User: Which surface of this DUF882 domain-containing protein does the 65-residue minibinder cover?

Target: MTKNFKLKEFECKCGCDMPLEVYENIIKLASQLQFLRDYTGRPITINSAYRCPEHNEKVGGSKTSQHLLGKAADITIQSLKPAEVFVLIEDLIDMGHMLQGGLGLYDTFVHYDIRKTKARWNG

Starting binder: VLSDAEIDALVEEYLRRNPDFVRRRTSFEEHFAAARAFAEEHGLDAREYLRFLRRFMRRLRRLLA

Structure prediction before any mutation:
Amino acid sequence: MTKNFKLKEFECKCGCDMPLEVYENIIKLASQLQFLRDYTGRPITINSAYRCPEHNEKVGGSKTSQHLLGKAADITIQSLKPAEVFVLIEDLIDMGHMLQGGLGLYDTFVHYDIRKTKARWNG
Amino acid sequence: VLSDAEIDALVEEYLRRNPDFVRRRTSFEEHFAAARAFAEEHGLDAREYLRFLRRFMRRLRRLLA
């Protein structure tokens, strides 16, 4: 995977196998999170990444969720508030250092995805 | 809920109180520590804090450009 990220951290919580297309997306997503890890120097916790259809439905996820494609991660960064994580990622995207996608602020984490089109929301 | 104009006014006050951000501030830790203290002083909720941070960062990038 990358220096600080193992494939296991991105696997569906249900333990199912990861489709090839999802795996290819996870490689790309992990490289973005590795840049963020290097930039901040702080450990990143992945609360949720790939969700298979069954698990996504169980947790109330959208049928169009980027988590279904392996393109999204819900993260925290040690010692930073979610709002601070959101702004750091947004700034890195605007500077061209991270891929454009969705950013969602939640009470305890940030959603980042690599859907290519810009999306910003509060959960 | 603060308006965008009110958030912008807070951003300008924050910059006024912290003139060194434009010239020598190099650590996001120091930046966020100061921002948290300012936000607490003004009673910003989480969404207002995000709006403040986003507008501040955009303003700061323009000043540093």
């Amino acid at each position: 995977m990358t220096k600080n990220f193992k494939l296991k951290e991105f696997e569906c919580k249900c333990g199912c196998d990861m489709p090839l297309e999802v795996y290819e997306n996870i490689i790309k997503l992990a490289s973005q999170l590795q840049f963020l890890r290097d930039y901040t120097g702080r450990p990143i916790t992945i609360n949720s990444a790939y969700r298979c259809p069954e698990h996504n439905e169980k947790v109330g996820g959208s049928k169009t969720s980027q988590h279904l494609l392996g393109k999204a991660a819900d993260i925290t960064i040690q010692s930073l508030k979610p709002a601070e994580v959101f702004v750091l990622i947004e700034d890195l995207i605007d500077m061209g250092h991270m891929l454009q996608g969705g950013l969602g602020l939640y009470d305890t984490f940030v959603h980042y995805d690599i859907r290519k089109t810009k999306a910003r929301w509060n959960g | 809920v603060l308006s965008d104009a009110e958030i912008d006014a807070l951003v300008e006050e924050y910059l006024r109180r912290n003139p060194d951000f434009v010239r020598r501030r190099t650590s996001f830790e120091e930046h966020f520590a100061a921002a948290r203290a300012f936000a607490e002083e003004h009673g910003l909720d989480a969404r207002e804090y995000l709006r403040f941070l986003r507008r501040f960062m955009r303003r700061l990038r323009r000043l540093l450009a």

Model: Mainly the target helix running through Ala83, Glu84, Val87, Glu90 and Asp91, with the loop before it and a neighbouring patch around Thr40 and Arg42. The binder meets this mix of nonpolar and charged residues with its third and fourth helices. All structures and binding outcomes here are computed, not measured.

User: Does the F28P/M57R mutant bind more tightly than the starting design?

Model: Yes, it is predicted to, and it becomes the working design. In helix 3, Pro28 rests on target Tyr39 and Leu88, whereas Phe28 lay against Thr40 and Leu80. In helix 4, Arg57 keeps methionine's contact with target Val87 and adds a salt bridge to Asp91. That charge pairing is a plausible benefit, though the mutations arrive together.

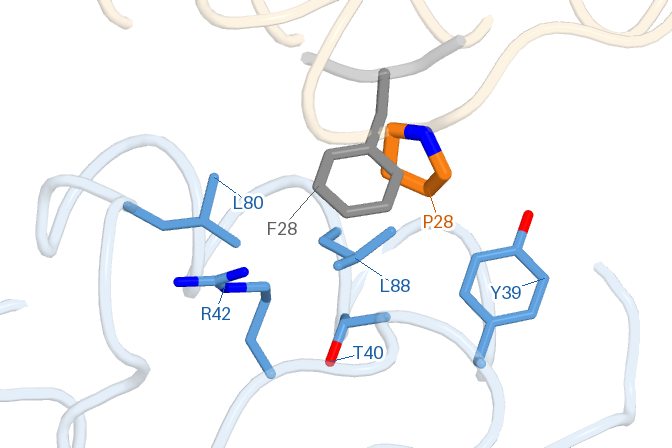
F28P near target Tyr39, Thr40, Leu80 and Leu88, with the old side chain gray, the new one orange and target residues blue. The close-ups each come from a single predicted structure, whose polar contacts are dashed; the text goes by what most predictions agree on, which may be fewer bonds.

User: Does L50T/R57L weaken or strengthen the grip?

Model: It greatly weakens the predicted grip. In helix 4, the smaller, polar Thr50 loses leucine's contact with target Leu105 and only grazes Ala83 and Val87. Leu57 lies against target Val87 and Asp91 but cannot form a salt bridge. Either loss could matter.

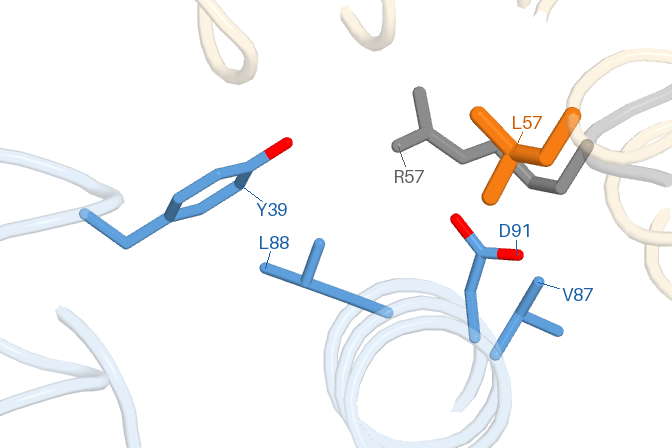
R57L beside target Val87, Leu88 and Asp91.

User: Is R61N a favourable change?

Model: No, it is modelled as unfavourable. Near the end of helix 4, Arg61 pairs with target Asp91 and leans on Met95. Short, neutral asparagine hardly reaches Asp91, suggesting that length and positive charge are useful here.

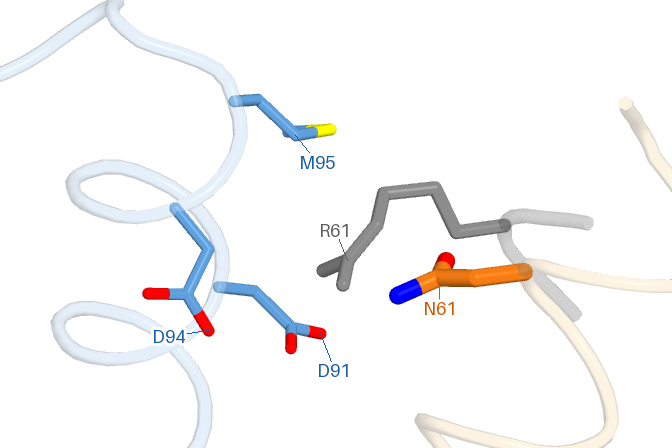
R61N with target Asp91, Asp94 and Met95.

User: Does R36N outperform the working design?

Model: No, it is predicted to underperform. From helix 3, Arg36 hydrogen-bonds to the backbone of target Ser79, lies along Lys81 and forms a salt bridge with Glu84. Asparagine touches and hydrogen-bonds to Lys81 alone, apparently too little to replace that network.

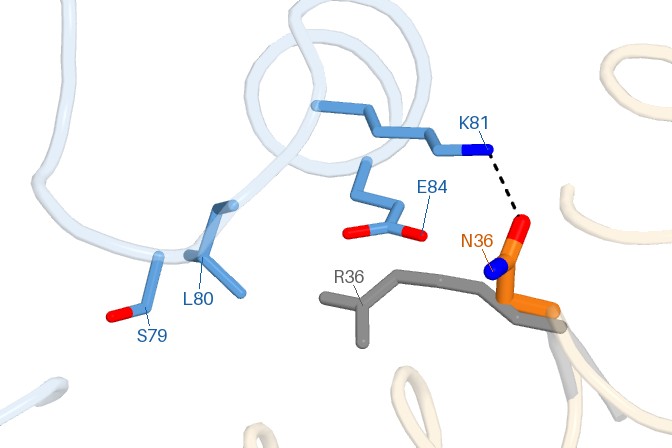
R36N among target Ser79, Lys81 and Glu84.

User: Is the Y49K version a better binder?

Model: No, it is expected to be far poorer. Tyr49, in helix 4, sits against target Glu84 and hydrogen-bonds to it. Lysine might seem to suit a glutamate, yet it makes no lasting target contact, and binder Arg36 loses its bond to target Ser79. The rigid ring probably helps organise this region.

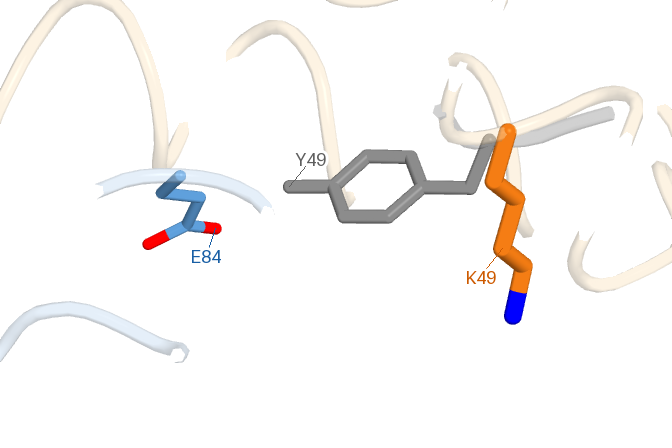
Y49K next to target Glu84.

User: Does L50R/R61Q weaken binding?

Model: Yes, sharply, in the prediction. Arg50 keeps the contact with target Leu105 and adds Phe86, but brings a charge to nonpolar neighbours. Gln61 gives up the salt bridge to target Asp91 and the contact with Met95, as asparagine did. Both mutations may contribute.

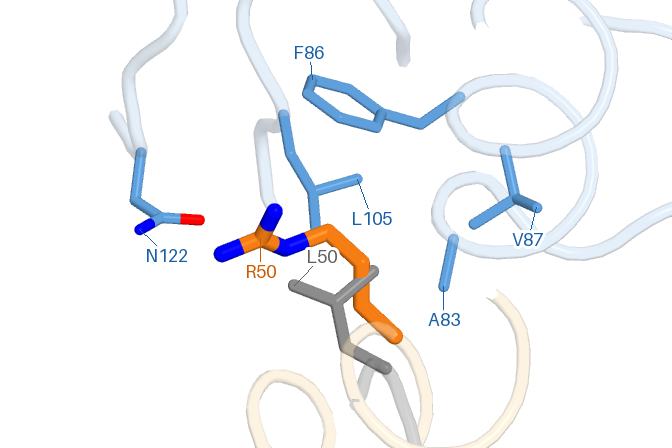
L50R near target Ala83, Phe86 and Leu105.

User: Does F32H bind more tightly than the working design?

Model: No, computed binding is much weaker. Phe32, in helix 3, nestles against target Leu80, Glu84 and Leu88. The smaller, more polar histidine retains only Glu84. New contacts form elsewhere, but they seem not to make up for leaving the leucines.

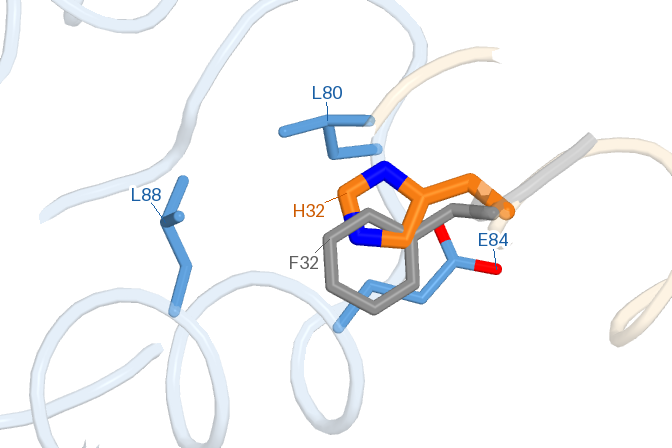
F32H with target Leu80, Glu84 and Leu88.

User: What does Y49E/R57I do to the grip?

Model: It weakens the predicted grip severely, and the model finds no reliable placement for the binder. New contacts therefore cannot be read. Chemically, Glu49 would put a negative charge where tyrosine bonded to target Glu84, and Ile57 could not pair with target Asp91.

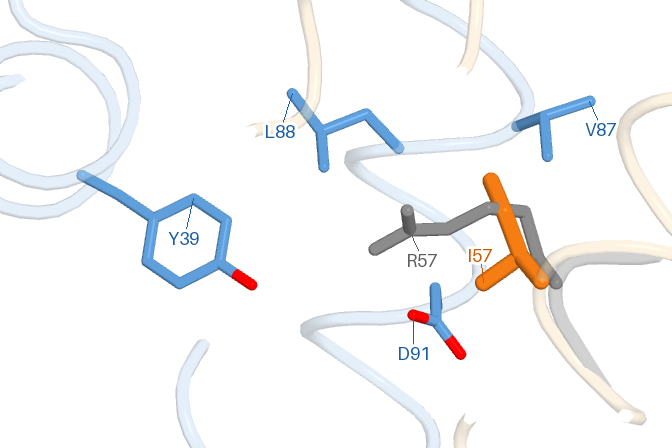
R57I, laid onto the earlier design's pose, near target Val87 and Asp91.

User: Is E29D/R54E favourable for binding?

Model: No, it is predicted to be very unfavourable. In helix 3, Asp29 forms a salt bridge with target Arg42, which Glu29 only brushed. In helix 4, however, Glu54 replaces arginine's salt bridge to target Glu90 with a like-charge encounter. That repulsion is the likelier cause, although this pair cannot establish it.

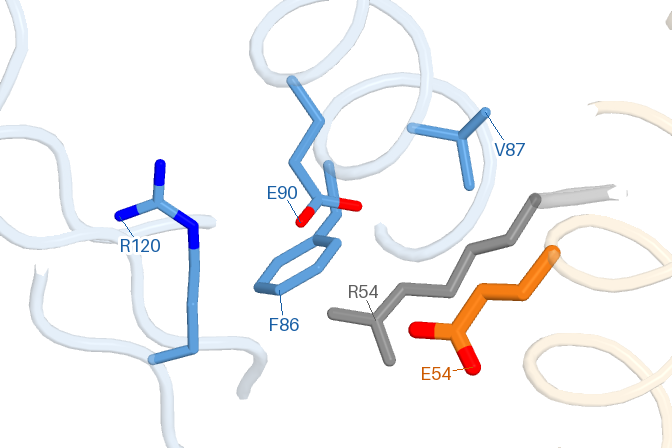
R54E beside target Phe86, Glu90 and Arg120.

User: Does F32L/Y49L outperform the working design?

Model: No, it falls far short in the modelling, with no dependable bound arrangement. Leucine is still nonpolar, but it lacks both Phe32's broad face against target Leu80 and Leu88 and Tyr49's hydroxyl for target Glu84. Hydrophobicity alone appears insufficient at one or both positions.

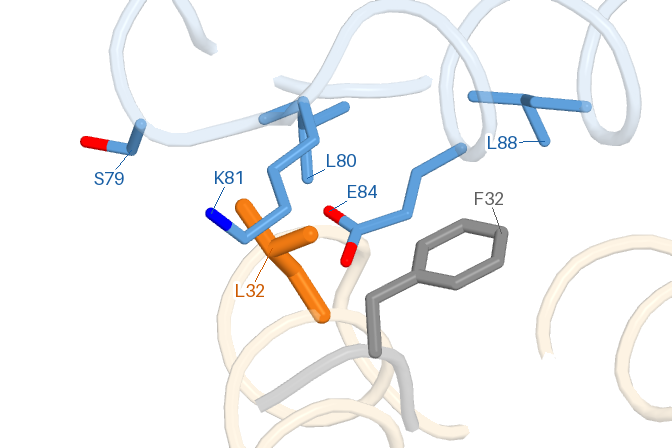
F32L, laid onto the earlier design's pose, near target Leu80, Glu84 and Leu88.

User: Is F32W/R57E the better binder?

Model: No, it is predicted to be much poorer, and its placement is too uncertain to yield contacts. Tryptophan may be too large for the space Phe32 fills, while Glu57 would be expected to repel arginine's former partner, target Asp91. Their effects cannot be separated.

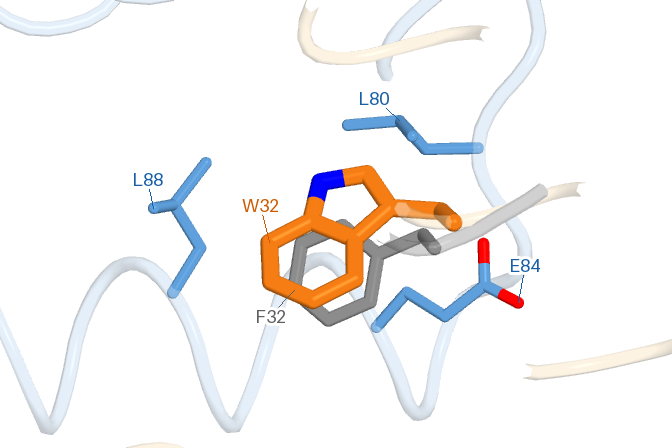
F32W, laid onto the earlier design's pose, with target Leu80, Glu84 and Leu88.

User: Does P28F/A33R weaken binding?

Model: No, it strengthens predicted binding, and this mutant becomes the working design. The restored Phe28 spans target Thr40, Leu80 and Leu88, where proline met Tyr39 and Leu88. In helix 3, Arg33 has no persistent target contact, and neither did alanine. Meanwhile, binder Arg47 in helix 4 reaches target Asn122 and hydrogen-bonds to the Gly123 backbone. The ring's wider coverage is a reasonable explanation, but Arg33 could act indirectly.

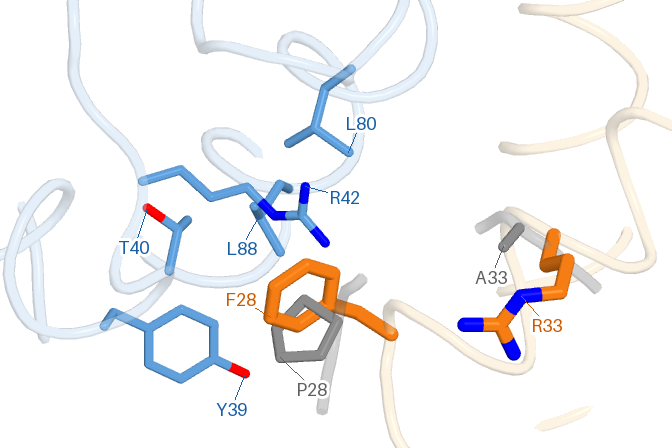
P28F/A33R with target Tyr39, Thr40, Leu80 and Leu88.

User: Does F28L/R57A bind more tightly than this working design?

Model: No, predicted binding is weaker. Leu28 keeps target Thr40 and Leu88 but lets go of Leu80. Ala57 loses the salt bridge and only skims target Val87 and Asp91. Binder Arg47 also loses its contacts, so the cost may be spread across the interface.

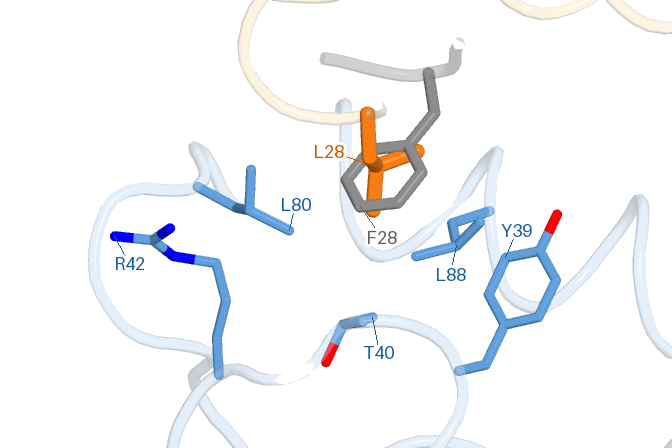
F28L near target Thr40, Leu80 and Leu88.

User: Does L53F strengthen the grip or weaken it?

Model: It weakens the computed grip drastically, leaving no trustworthy bound position. Leu53, in helix 4, fits against target Ala83, Glu84 and Val87 at the centre of the interface. A larger, rigid ring probably has no room there.

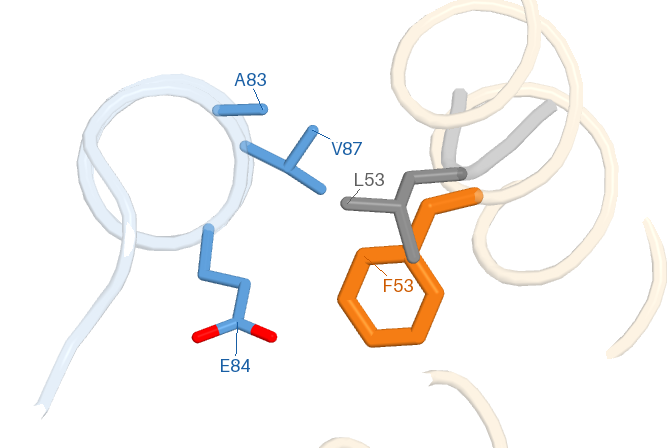
L53F against target Ala83, Glu84 and Val87.

User: Is A46I a favourable change?

Model: No, it is modelled as strongly unfavourable. Ala46, in helix 4, lightly touches target Ala83 and Leu105. With isoleucine the binder sits differently, and this residue meets target Arg42 and Leu80 instead. The branched side chain may not fit the original arrangement.

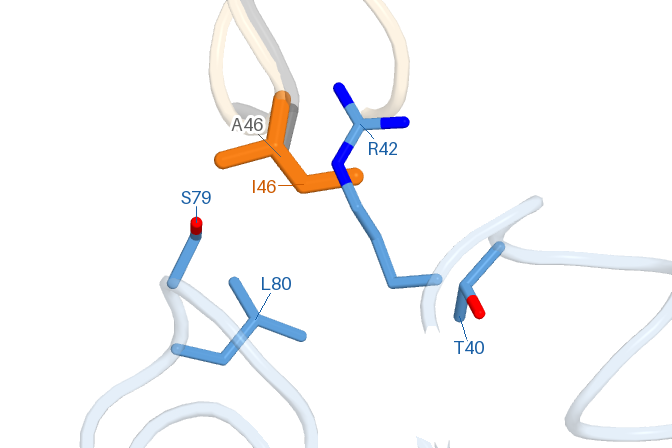
A46I near target Arg42 and Leu80, with the old binder laid onto the new pose.

User: Does R36Y outperform the working design?

Model: No, it is predicted to do far worse. Tyrosine keeps the contact with target Lys81 but loses the Ser79 backbone bond and the Glu84 salt bridge. As with asparagine, touching Lys81 seems no substitute for arginine's reach and charge.

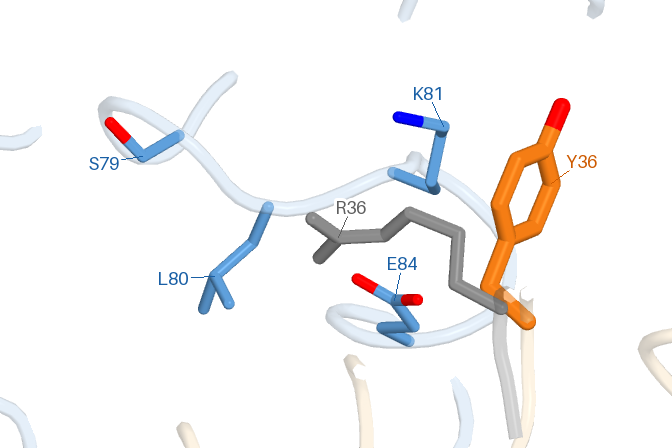
R36Y among target Ser79, Lys81 and Glu84.

User: Is the F28L/R54F version a better binder?

Model: No, it is expected to be much poorer. Leu28 touches target Tyr39 and Leu88, leaving Thr40 and Leu80. Phe54 lies against target Phe86, Val87 and Glu90, but arginine's salt bridge to Glu90 is gone. The added packing apparently cannot offset the losses, whichever mutation matters more.

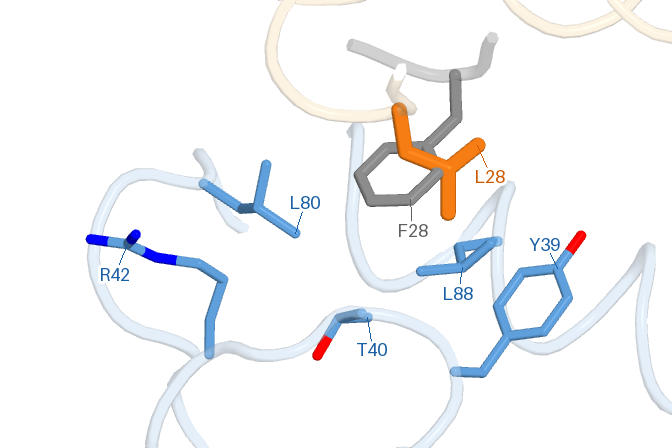
F28L beside target Tyr39, Thr40, Leu80 and Leu88.

User: Does R47F/R57Q weaken binding?

Model: Yes, predicted binding drops steeply. Phe47 still touches target Asn122, but its ring cannot hydrogen-bond to the Gly123 backbone as arginine did. Neutral Gln57 loses the salt bridge and scarcely meets target Asp91. Either missing polar link could be responsible.

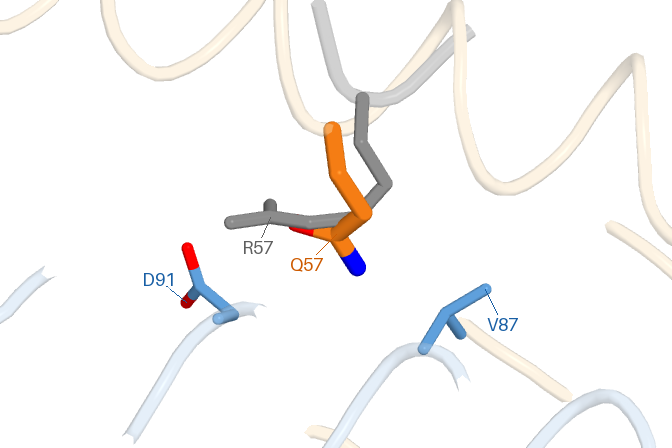
R57Q with target Val87 and Asp91.

User: Does E29D bind more tightly than the working design?

Model: Yes, it is predicted to bind more tightly, and it is carried forward. Glu29 only brushes target Thr40 and Arg42, whereas Asp29 forms a salt bridge with Arg42. The shorter side chain probably positions the same charge better. This also points to R54E as the problem in the earlier pair, though the background differed.

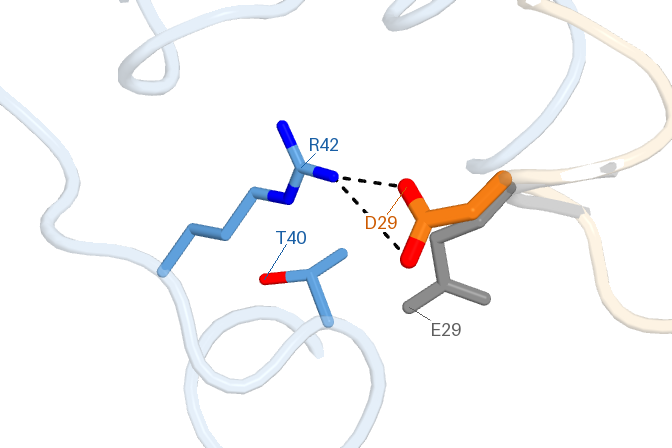
E29D near target Thr40 and Arg42.

User: Which design comes out best overall?

Model: This latest mutant, which differs from the start by E29D/A33R/M57R. Its predicted binding is far better than the starting design's, and the model is confident in its interface.

Final binder: VLSDAEIDALVEEYLRRNPDFVRRRTSFDEHFRAARAFAEEHGLDAREYLRFLRRFRRRLRRLLA

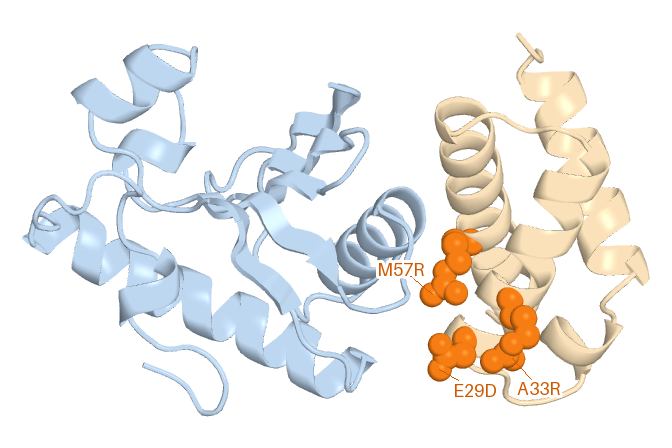
The final complex, with the target pale blue, the binder pale orange and side chains that differ from the start as orange spheres.

User: What does this target want from a binder?

Model: The predictions favour a closely fitted nonpolar centre. On the binder, that means phenylalanines at 28 and 32 over the target patch around Leu80 and Leu88, leucines at 50 and 53 against target Ala83, Val87 and Leu105, and a small alanine at 46. Binder Tyr49 supplies both a ring and a hydrogen bond for target Glu84.

Around that centre, they favour complementary charges: binder Asp29 for target Arg42, Arg36 for Glu84 and the Ser79 backbone, Arg54 for Glu90, and Arg57 and Arg61 for Asp91. Binder Arg47 adds a bond to the target's Gly123 backbone. Support for the choices at 28, 47, 50, 54 and 57 comes from paired mutations, so it is less certain, and Arg33 has no clear role.

The predictions argue against extra bulk at binder positions 46 and 53, giving up Phe32 or Tyr49, neutralising the arginines that form salt bridges, and placing acidic side chains opposite the target's Glu84, Glu90 or Asp91.